# Reshaping a minibinder against the acetylase RimI

RimI from Bacillales is an enzyme that acetylates ribosomal protein S18. The site considered here was an exposed strand, the helix after it and a neighboring patch rich in aromatic side chains.

The target sequence, possibly a single domain: MRIREYQSTDEKGWLRCRVLSFLDTAYYDNVLTQKETYENPSIELVTIEDGMVVGLIDIEYEQEERTVCSQGVGLGGMIWHIAVHPDYGRQGIGSELLFAAEEVAKRKGLNRLEAWTRNDEWVNNWYEKNNFHKIDSYLHVYMEGSQELKDSLKSEIPSLYPVQAFAHYTGKEKDSIKEQ

The starting binder, 70 residues long: MEFSPEEIKEIAEIAQRKFSKIAKKLGYNNVAVGIEDNRLYVVLSESGEIDEKHFSLIYKRFFKDKPFFF

Backbone model:
Amino acid sequence: MRIREYQSTDEKGWLRCRVLSFLDTAYYDNVLTQKETYENPSIELVTIEDGMVVGLIDIEYEQEERTVCSQGVGLGGMIWHIAVHPDYGRQGIGSELLFAAEEVAKRKGLNRLEAWTRNDEWVNNWYEKNNFHKIDSYLHVYMEGSQELKDSLKSEIPSLYPVQAFAHYTGKEKDSIKEQ
Amino acid sequence: MEFSPEEIKEIAEIAQRKFSKIAKKLGYNNVAVGIEDNRLYVVLSESGEIDEKHFSLIYKRFFKDKPFFF
């Protein structure tokens, strides 16, 4: 297996790997029609096996504090996408990608990686196994504005989306500041 | 359909009260409410404060153009 930087010629394979990886997860309906690009700098790695993309990781990272990551001191990176082709699962591809990306992140001067995920026990355990620790729990609520919005506010509970935020600190926090 | 400034203020106040009660019941300590583009979005946080910069990042990334949860 070979890890390298994403290239624009990988787009079809990248999209395919991602959608196949997510089919049996909470993200089954999250389908992209084109590779995401980022406003801030990024680390974008792929794992190649048998001439195809079998793993991917995308990290958007900060040039100024708290321009990408939710909280913390120092410059961090957000893992927006991480996926492993289902036929190549349980071979350590995800962890190898993560370690390779962490080495690049250190060279960029980042002191942490942050990830947000649906609250799924096996996903949480995977992040913890890879030295990530829960930093917060969020509940995100979205309601479209319409005449019905006022009526929805009178009901007990709209659609709720539990989210777990994880971080792995790969260096010291600059000022030993308590979390925000 | 667009909300008037008065409707925006009313919706925000009602949402803040409602979701503060829900947050307390569910064990979340912080509530942030935003209304933009005729959309209401709310973030409940278990431990962290949600200041204006943090909320703006959440809005731009998760609510403006995309389904949430990646």

Structures and outcomes alike were computed, with each mutation's effect inferred from a model's prediction, not measured.

The binder's second strand paired with the target's, flanked by the binder's two helices. Each trial mutated the template, meaning the best design so far. Below, mutated positions are the binder's, and the residues they touch are the target's.

## The rim of the site

Trial 1 changed N to S at position 38, whose backbone hydrogen-bonded to that of G145. The modelled chance of binding stayed about the same, and so did the template. Serine kept the bond, which needs no particular side chain, and also rested against S146.

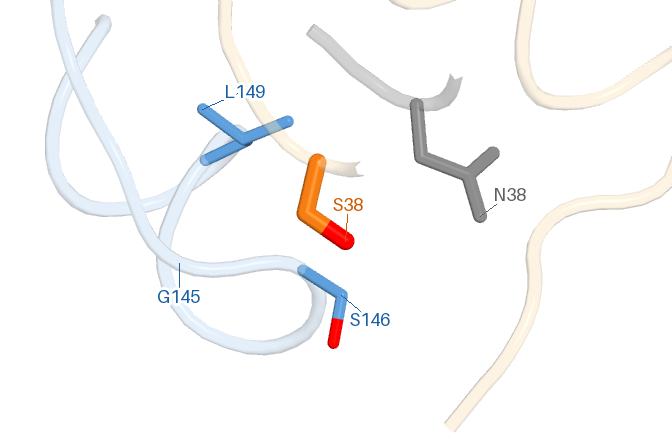
N to S at position 38, with the old side chain in gray, the new one in orange and the target's G145, S146 and L149 in blue. Dashes in these pictures mark polar contacts in a single prediction; a bond that most other predictions lack is treated as absent in the text.

Trial 2 tried L to H at position 26, where leucine only grazed L139. The model found binding about as likely as before, so the mutation was left behind. Histidine made no lasting contact, but there had probably been little to lose.

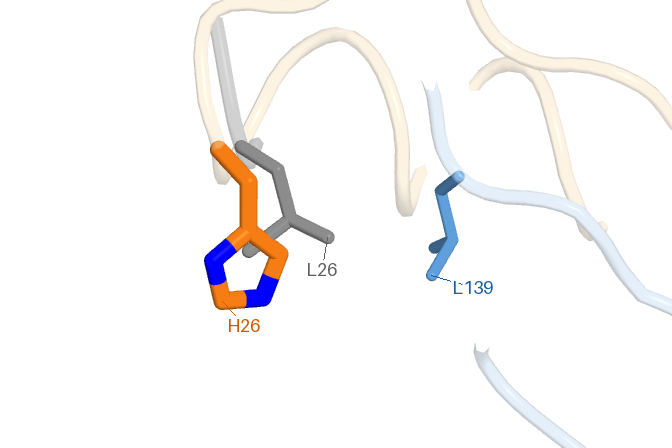
L to H at position 26, near the target's L139.

## The loop after the strand and the second helix

Trial 3 combined E to F at position 49, which had no stable partner, with F to L at position 62, which lay against W116. By the model, this variant was less likely to bind, and it was dropped. It could not be placed reliably on the target. Losing aromatic packing may have hurt, but so may the greasy new loop residue.

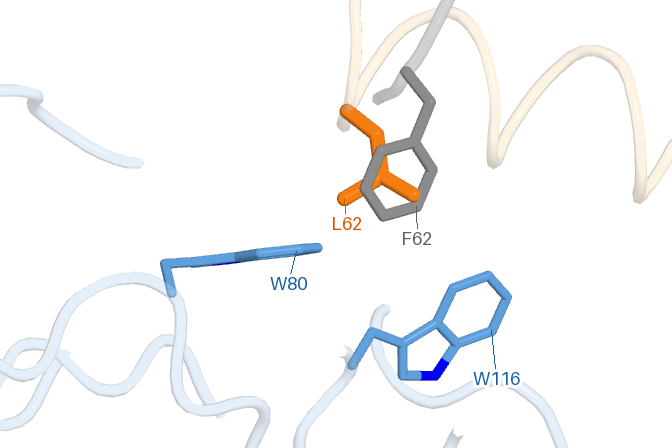
F to L at position 62, laid onto the earlier pose beside the target's W80 and W116.

Trial 4 made F to L at position 19 and E to K at position 46. The phenylalanine touched V141 and P158. The glutamate formed a salt bridge with K134 and backbone bonds to D136 and S137, though it also sat near D136's negative charge. Predicted binding became less likely, and the template stood. No dependable pose emerged. Lysine could repel K134, while leucine could underfill its hydrophobic spot.

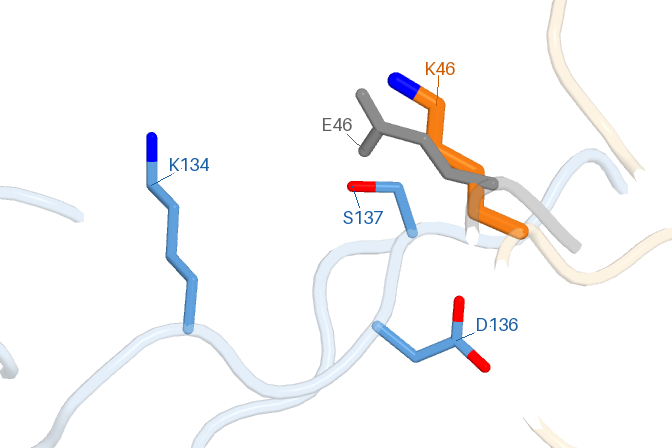
E to K at position 46, with the target's K134, D136 and S137.

Trial 5 revisited the K134 and W116 contacts, with E to H at position 46 and F to E at position 62. The model judged the pair less likely to bind, and it too was discarded. Its placement was uncertain. Losing the salt bridge and putting a charge against tryptophan were both plausible costs.

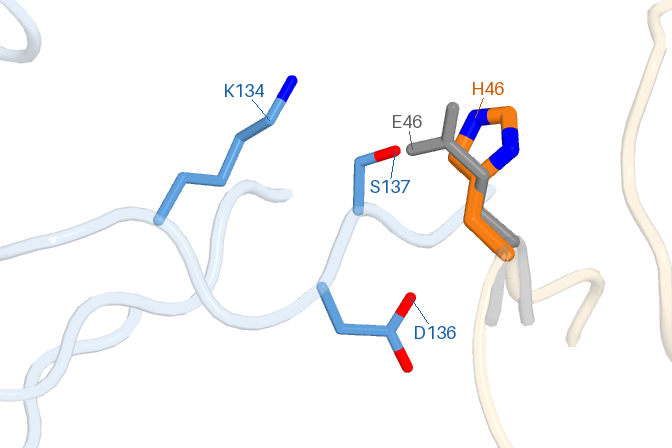
E to H at position 46, with the target's K134, D136 and S137.

Trial 6 paired E to R at position 7, a first-helix residue salt-bridged to K150, with K to R at position 66, which had no regular contact. The predicted odds of binding hardly moved, and neither was kept. The binder's R7 lay against K150 despite their like charges, and its R66 merely brushed Y142. That salt bridge seemed dispensable.

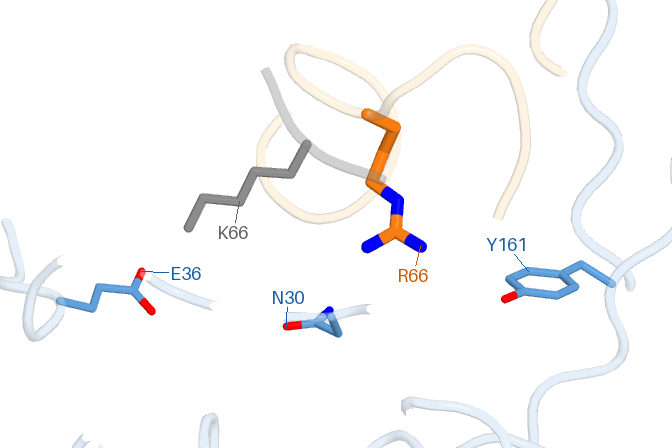
K to R at position 66, with the target's N30, E36 and Y161.

Trial 7 introduced E to D at position 46, the partner of K134, and G to Y at position 48, whose backbone bonded to D136. Binding was less likely in the model, so the template was unchanged. Again the pose was unresolved. Aspartate keeps the charge but may fall short of K134, and tyrosine may not tolerate a backbone shape open to glycine.

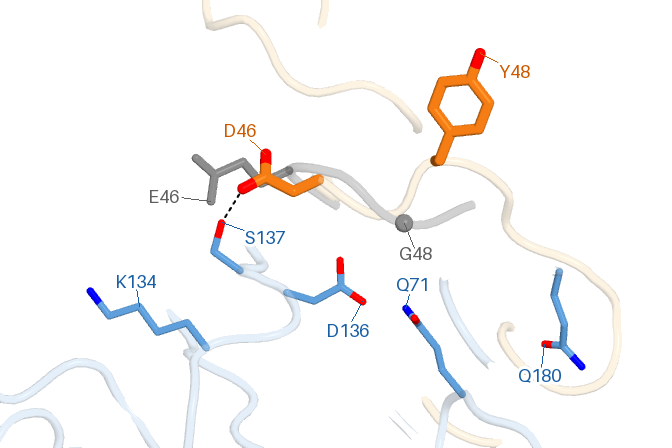
E to D at position 46 and G to Y at position 48, near the target's K134, D136 and S137.

## The aromatic patch and the paired strands

Trial 8 changed R to H at position 61, where arginine bridged to E36 and leaned on W80. The model rated this design more likely to bind, and it became the template. The pose shifted, with histidine nestled against M78, W80 and W116, while the binder's R39 gained a salt bridge to E144. A compact ring probably suited this nonpolar patch better than a long, charged chain.

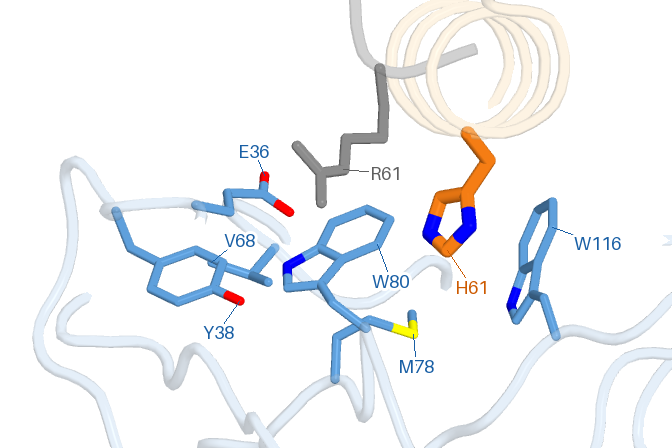
R to H at position 61, among the target's E36, M78, W80 and W116.

Trial 9 tested L to F at position 44, which met L139 through both backbone and side chain, and F to I at position 70, which skimmed E144. The computed likelihood of binding fell, and both were set aside. The model found no convincing arrangement. A rigid ring may have crowded the strand pairing, though the other mutation could have contributed.

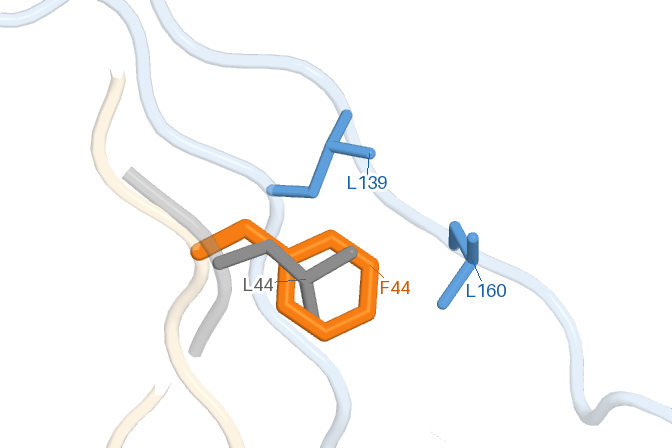
L to F at position 44, beside the target's L139 and L160.

Trial 10 made Y to F at position 41, which hydrogen-bonded to H140 and packed against H140 and Y142. Modelled binding was essentially as likely as before, and the template remained. Phenylalanine preserved the packing without the bond, suggesting that the hydroxyl added little.

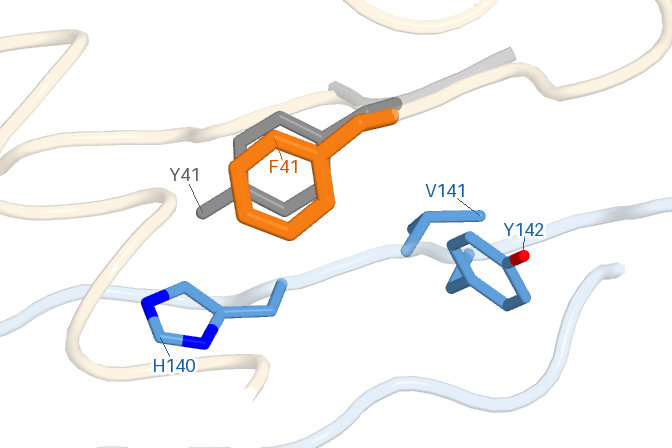
Y to F at position 41, alongside the target's H140, V141 and Y142.

Trial 11 took on K to L at position 53 and K to H at position 64. The first lysine bonded to E65's backbone and touched R66. The second bridged to E36, lay on W80 and made a backbone bond to N30. This variant was predicted less likely to bind and went no further. Leucine retained only the R66 contact, and histidine lost hold of the target. Either lysine's reach and charge may have mattered.

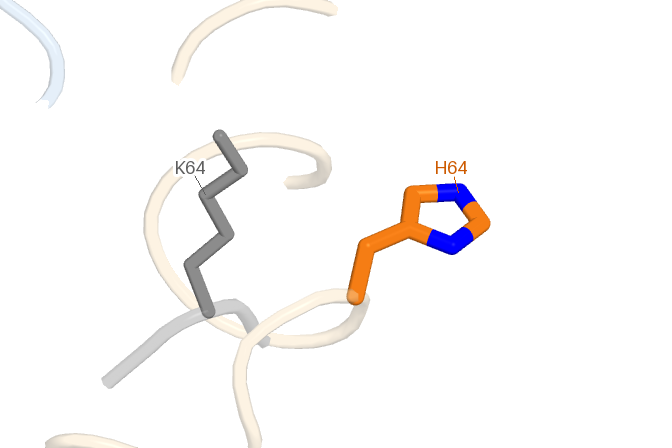
K to H at position 64, with the old binder laid onto the new pose and no target residue close enough to draw.

Trial 12 joined H to E at position 54, which touched S70 and hydrogen-bonded to Y138, with I to N at position 58, which packed on W116 and Y138. The result was far more likely to bind, by the model, and took over as the template. Glutamate also bonded to Y138, despite lying near the negative D136. Asparagine kept isoleucine's neighbors and added a hydrogen bond to H140, and the binder's K60 gained a salt bridge with E60. Polar partners may suit the edges of these rings, but neither mutation was tested alone.

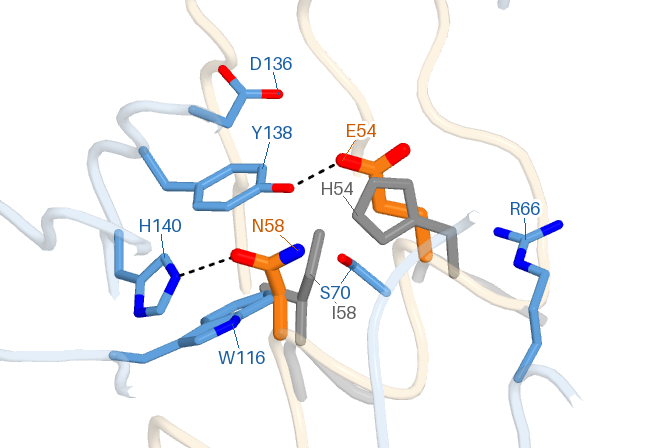
H to E at position 54 and I to N at position 58, with the target's W116, D136, Y138 and H140.

## Along the strand and its flanks

Trial 13 swapped F to I at position 3, which touched L149, and L to I at position 40, which paired with M143 and touched L153. The model saw no real change in the chance of binding, so neither was adopted. Both isoleucines kept those contacts, and position 40 also reached L149. This surface seemed to accept different hydrophobic shapes.

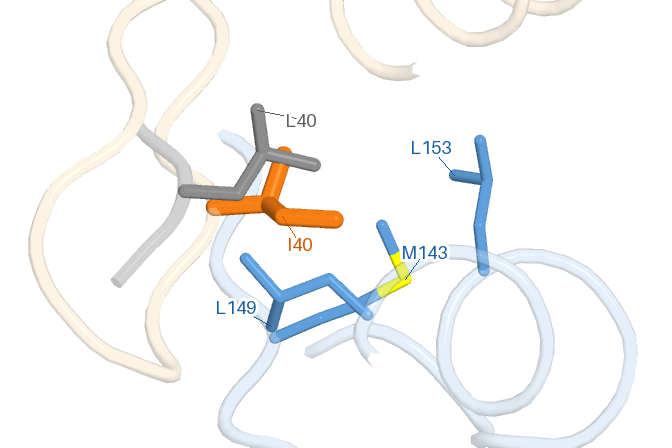
L to I at position 40, against the target's M143, L149 and L153.

Trial 14 reverted N to I at position 58, the partner of H140, and H to R at position 61, which sat among M78, W80 and W116. Binding became far less likely by the model's estimate, and the template held. Arginine still packed there and bonded to the backbones of V68 and C69, but isoleucine lost H140, and the binder's E54 left Y138. The glutamate was apparently not enough without the other two residues.

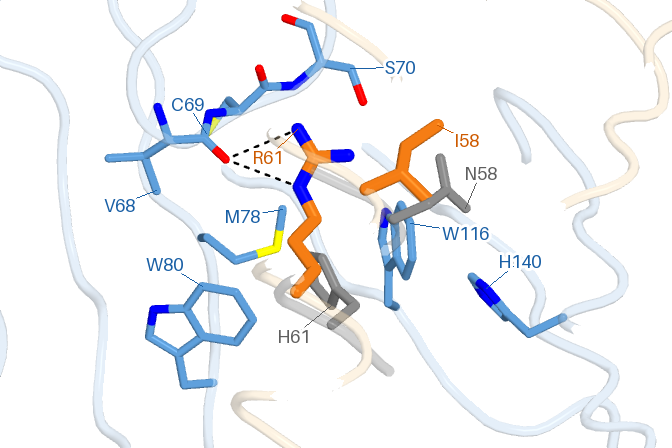
N to I at position 58 and H to R at position 61, near the target's V68, C69, W80, W116 and H140.

Trial 15 brought Y to F at position 41, then bonded to H140, together with L to M at position 44, the partner of L139. The model considered this design more likely to bind, making it the new template. Phenylalanine packed on H140 and Y142, and methionine kept leucine's contacts. Methionine's flexibility may have eased the fit, but the contacts did not clearly explain the gain. Although Y to F had been neutral on an earlier template, it could have contributed here.

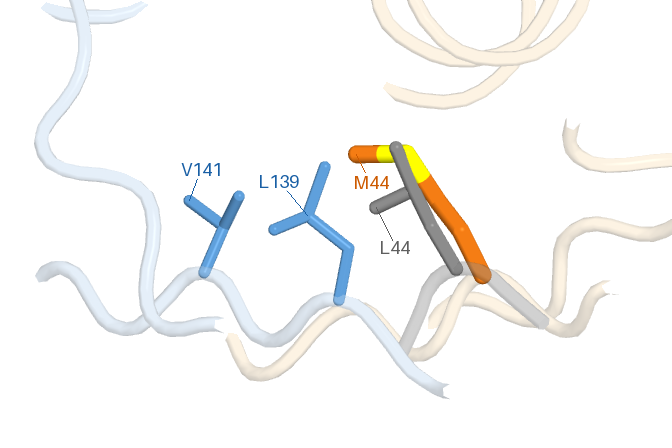
L to M at position 44, next to the target's L139 and V141.

Trial 16 changed R to W at position 39, which rested on Y142 and E144. The predicted prospect of binding was about level, and the mutation was not retained. Tryptophan additionally reached M143 and Q164, but the pose shifted and the binder's F3 and I11 left L149, perhaps cancelling any benefit.

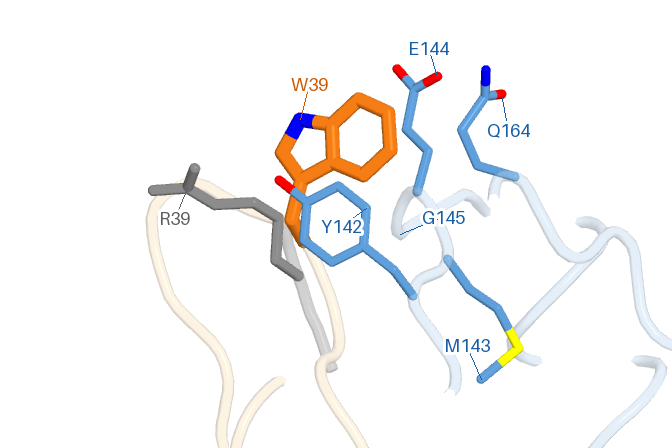
R to W at position 39, with the target's Y142, M143, E144 and Q164.

## The interface as a whole

The best design came from trial 15 and carried F41, M44, E54, N58 and H61. By the model, it was far more likely to bind than the starting binder, and its interface was confidently predicted.

The final sequence: MEFSPEEIKEIAEIAQRKFSKIAKKLGYNNVAVGIEDNRLFVVMSESGEIDEKEFSLNYKHFFKDKPFFF

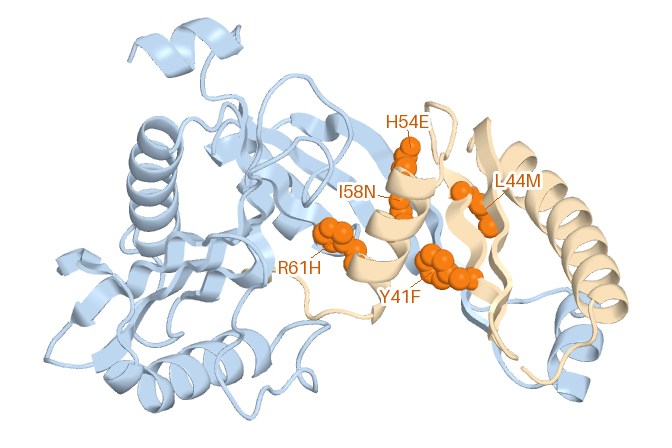
The final complex, with the target in pale blue, the binder in pale orange and side chains that differ from the start as orange spheres.

The predictions favored a binder strand whose positions 40, 42 and 44 paired with the target's M143, V141 and L139. Its side chains were hydrophobic, with an aromatic ring at 41 and a flexible chain at 44. Nonpolar residues at binder positions 11, 14 and 19 covered the target's L149, L153 and V141.

On the second helix, the model preferred a compact histidine at 61 against the target's M78, W80 and W116, and glutamate at 54 together with asparagine at 58, bonding to its Y138 and H140.

The predictions also favored keeping the binder's E46 opposite the target's K134, and its F62 against the aromatic patch. They argued against restoring isoleucine and arginine at 58 and 61, and for caution over replacing the binder's F19, G48, K53 or K64, or putting a ring at 44. All these warnings came from double mutants, so each individual residue's share remained uncertain.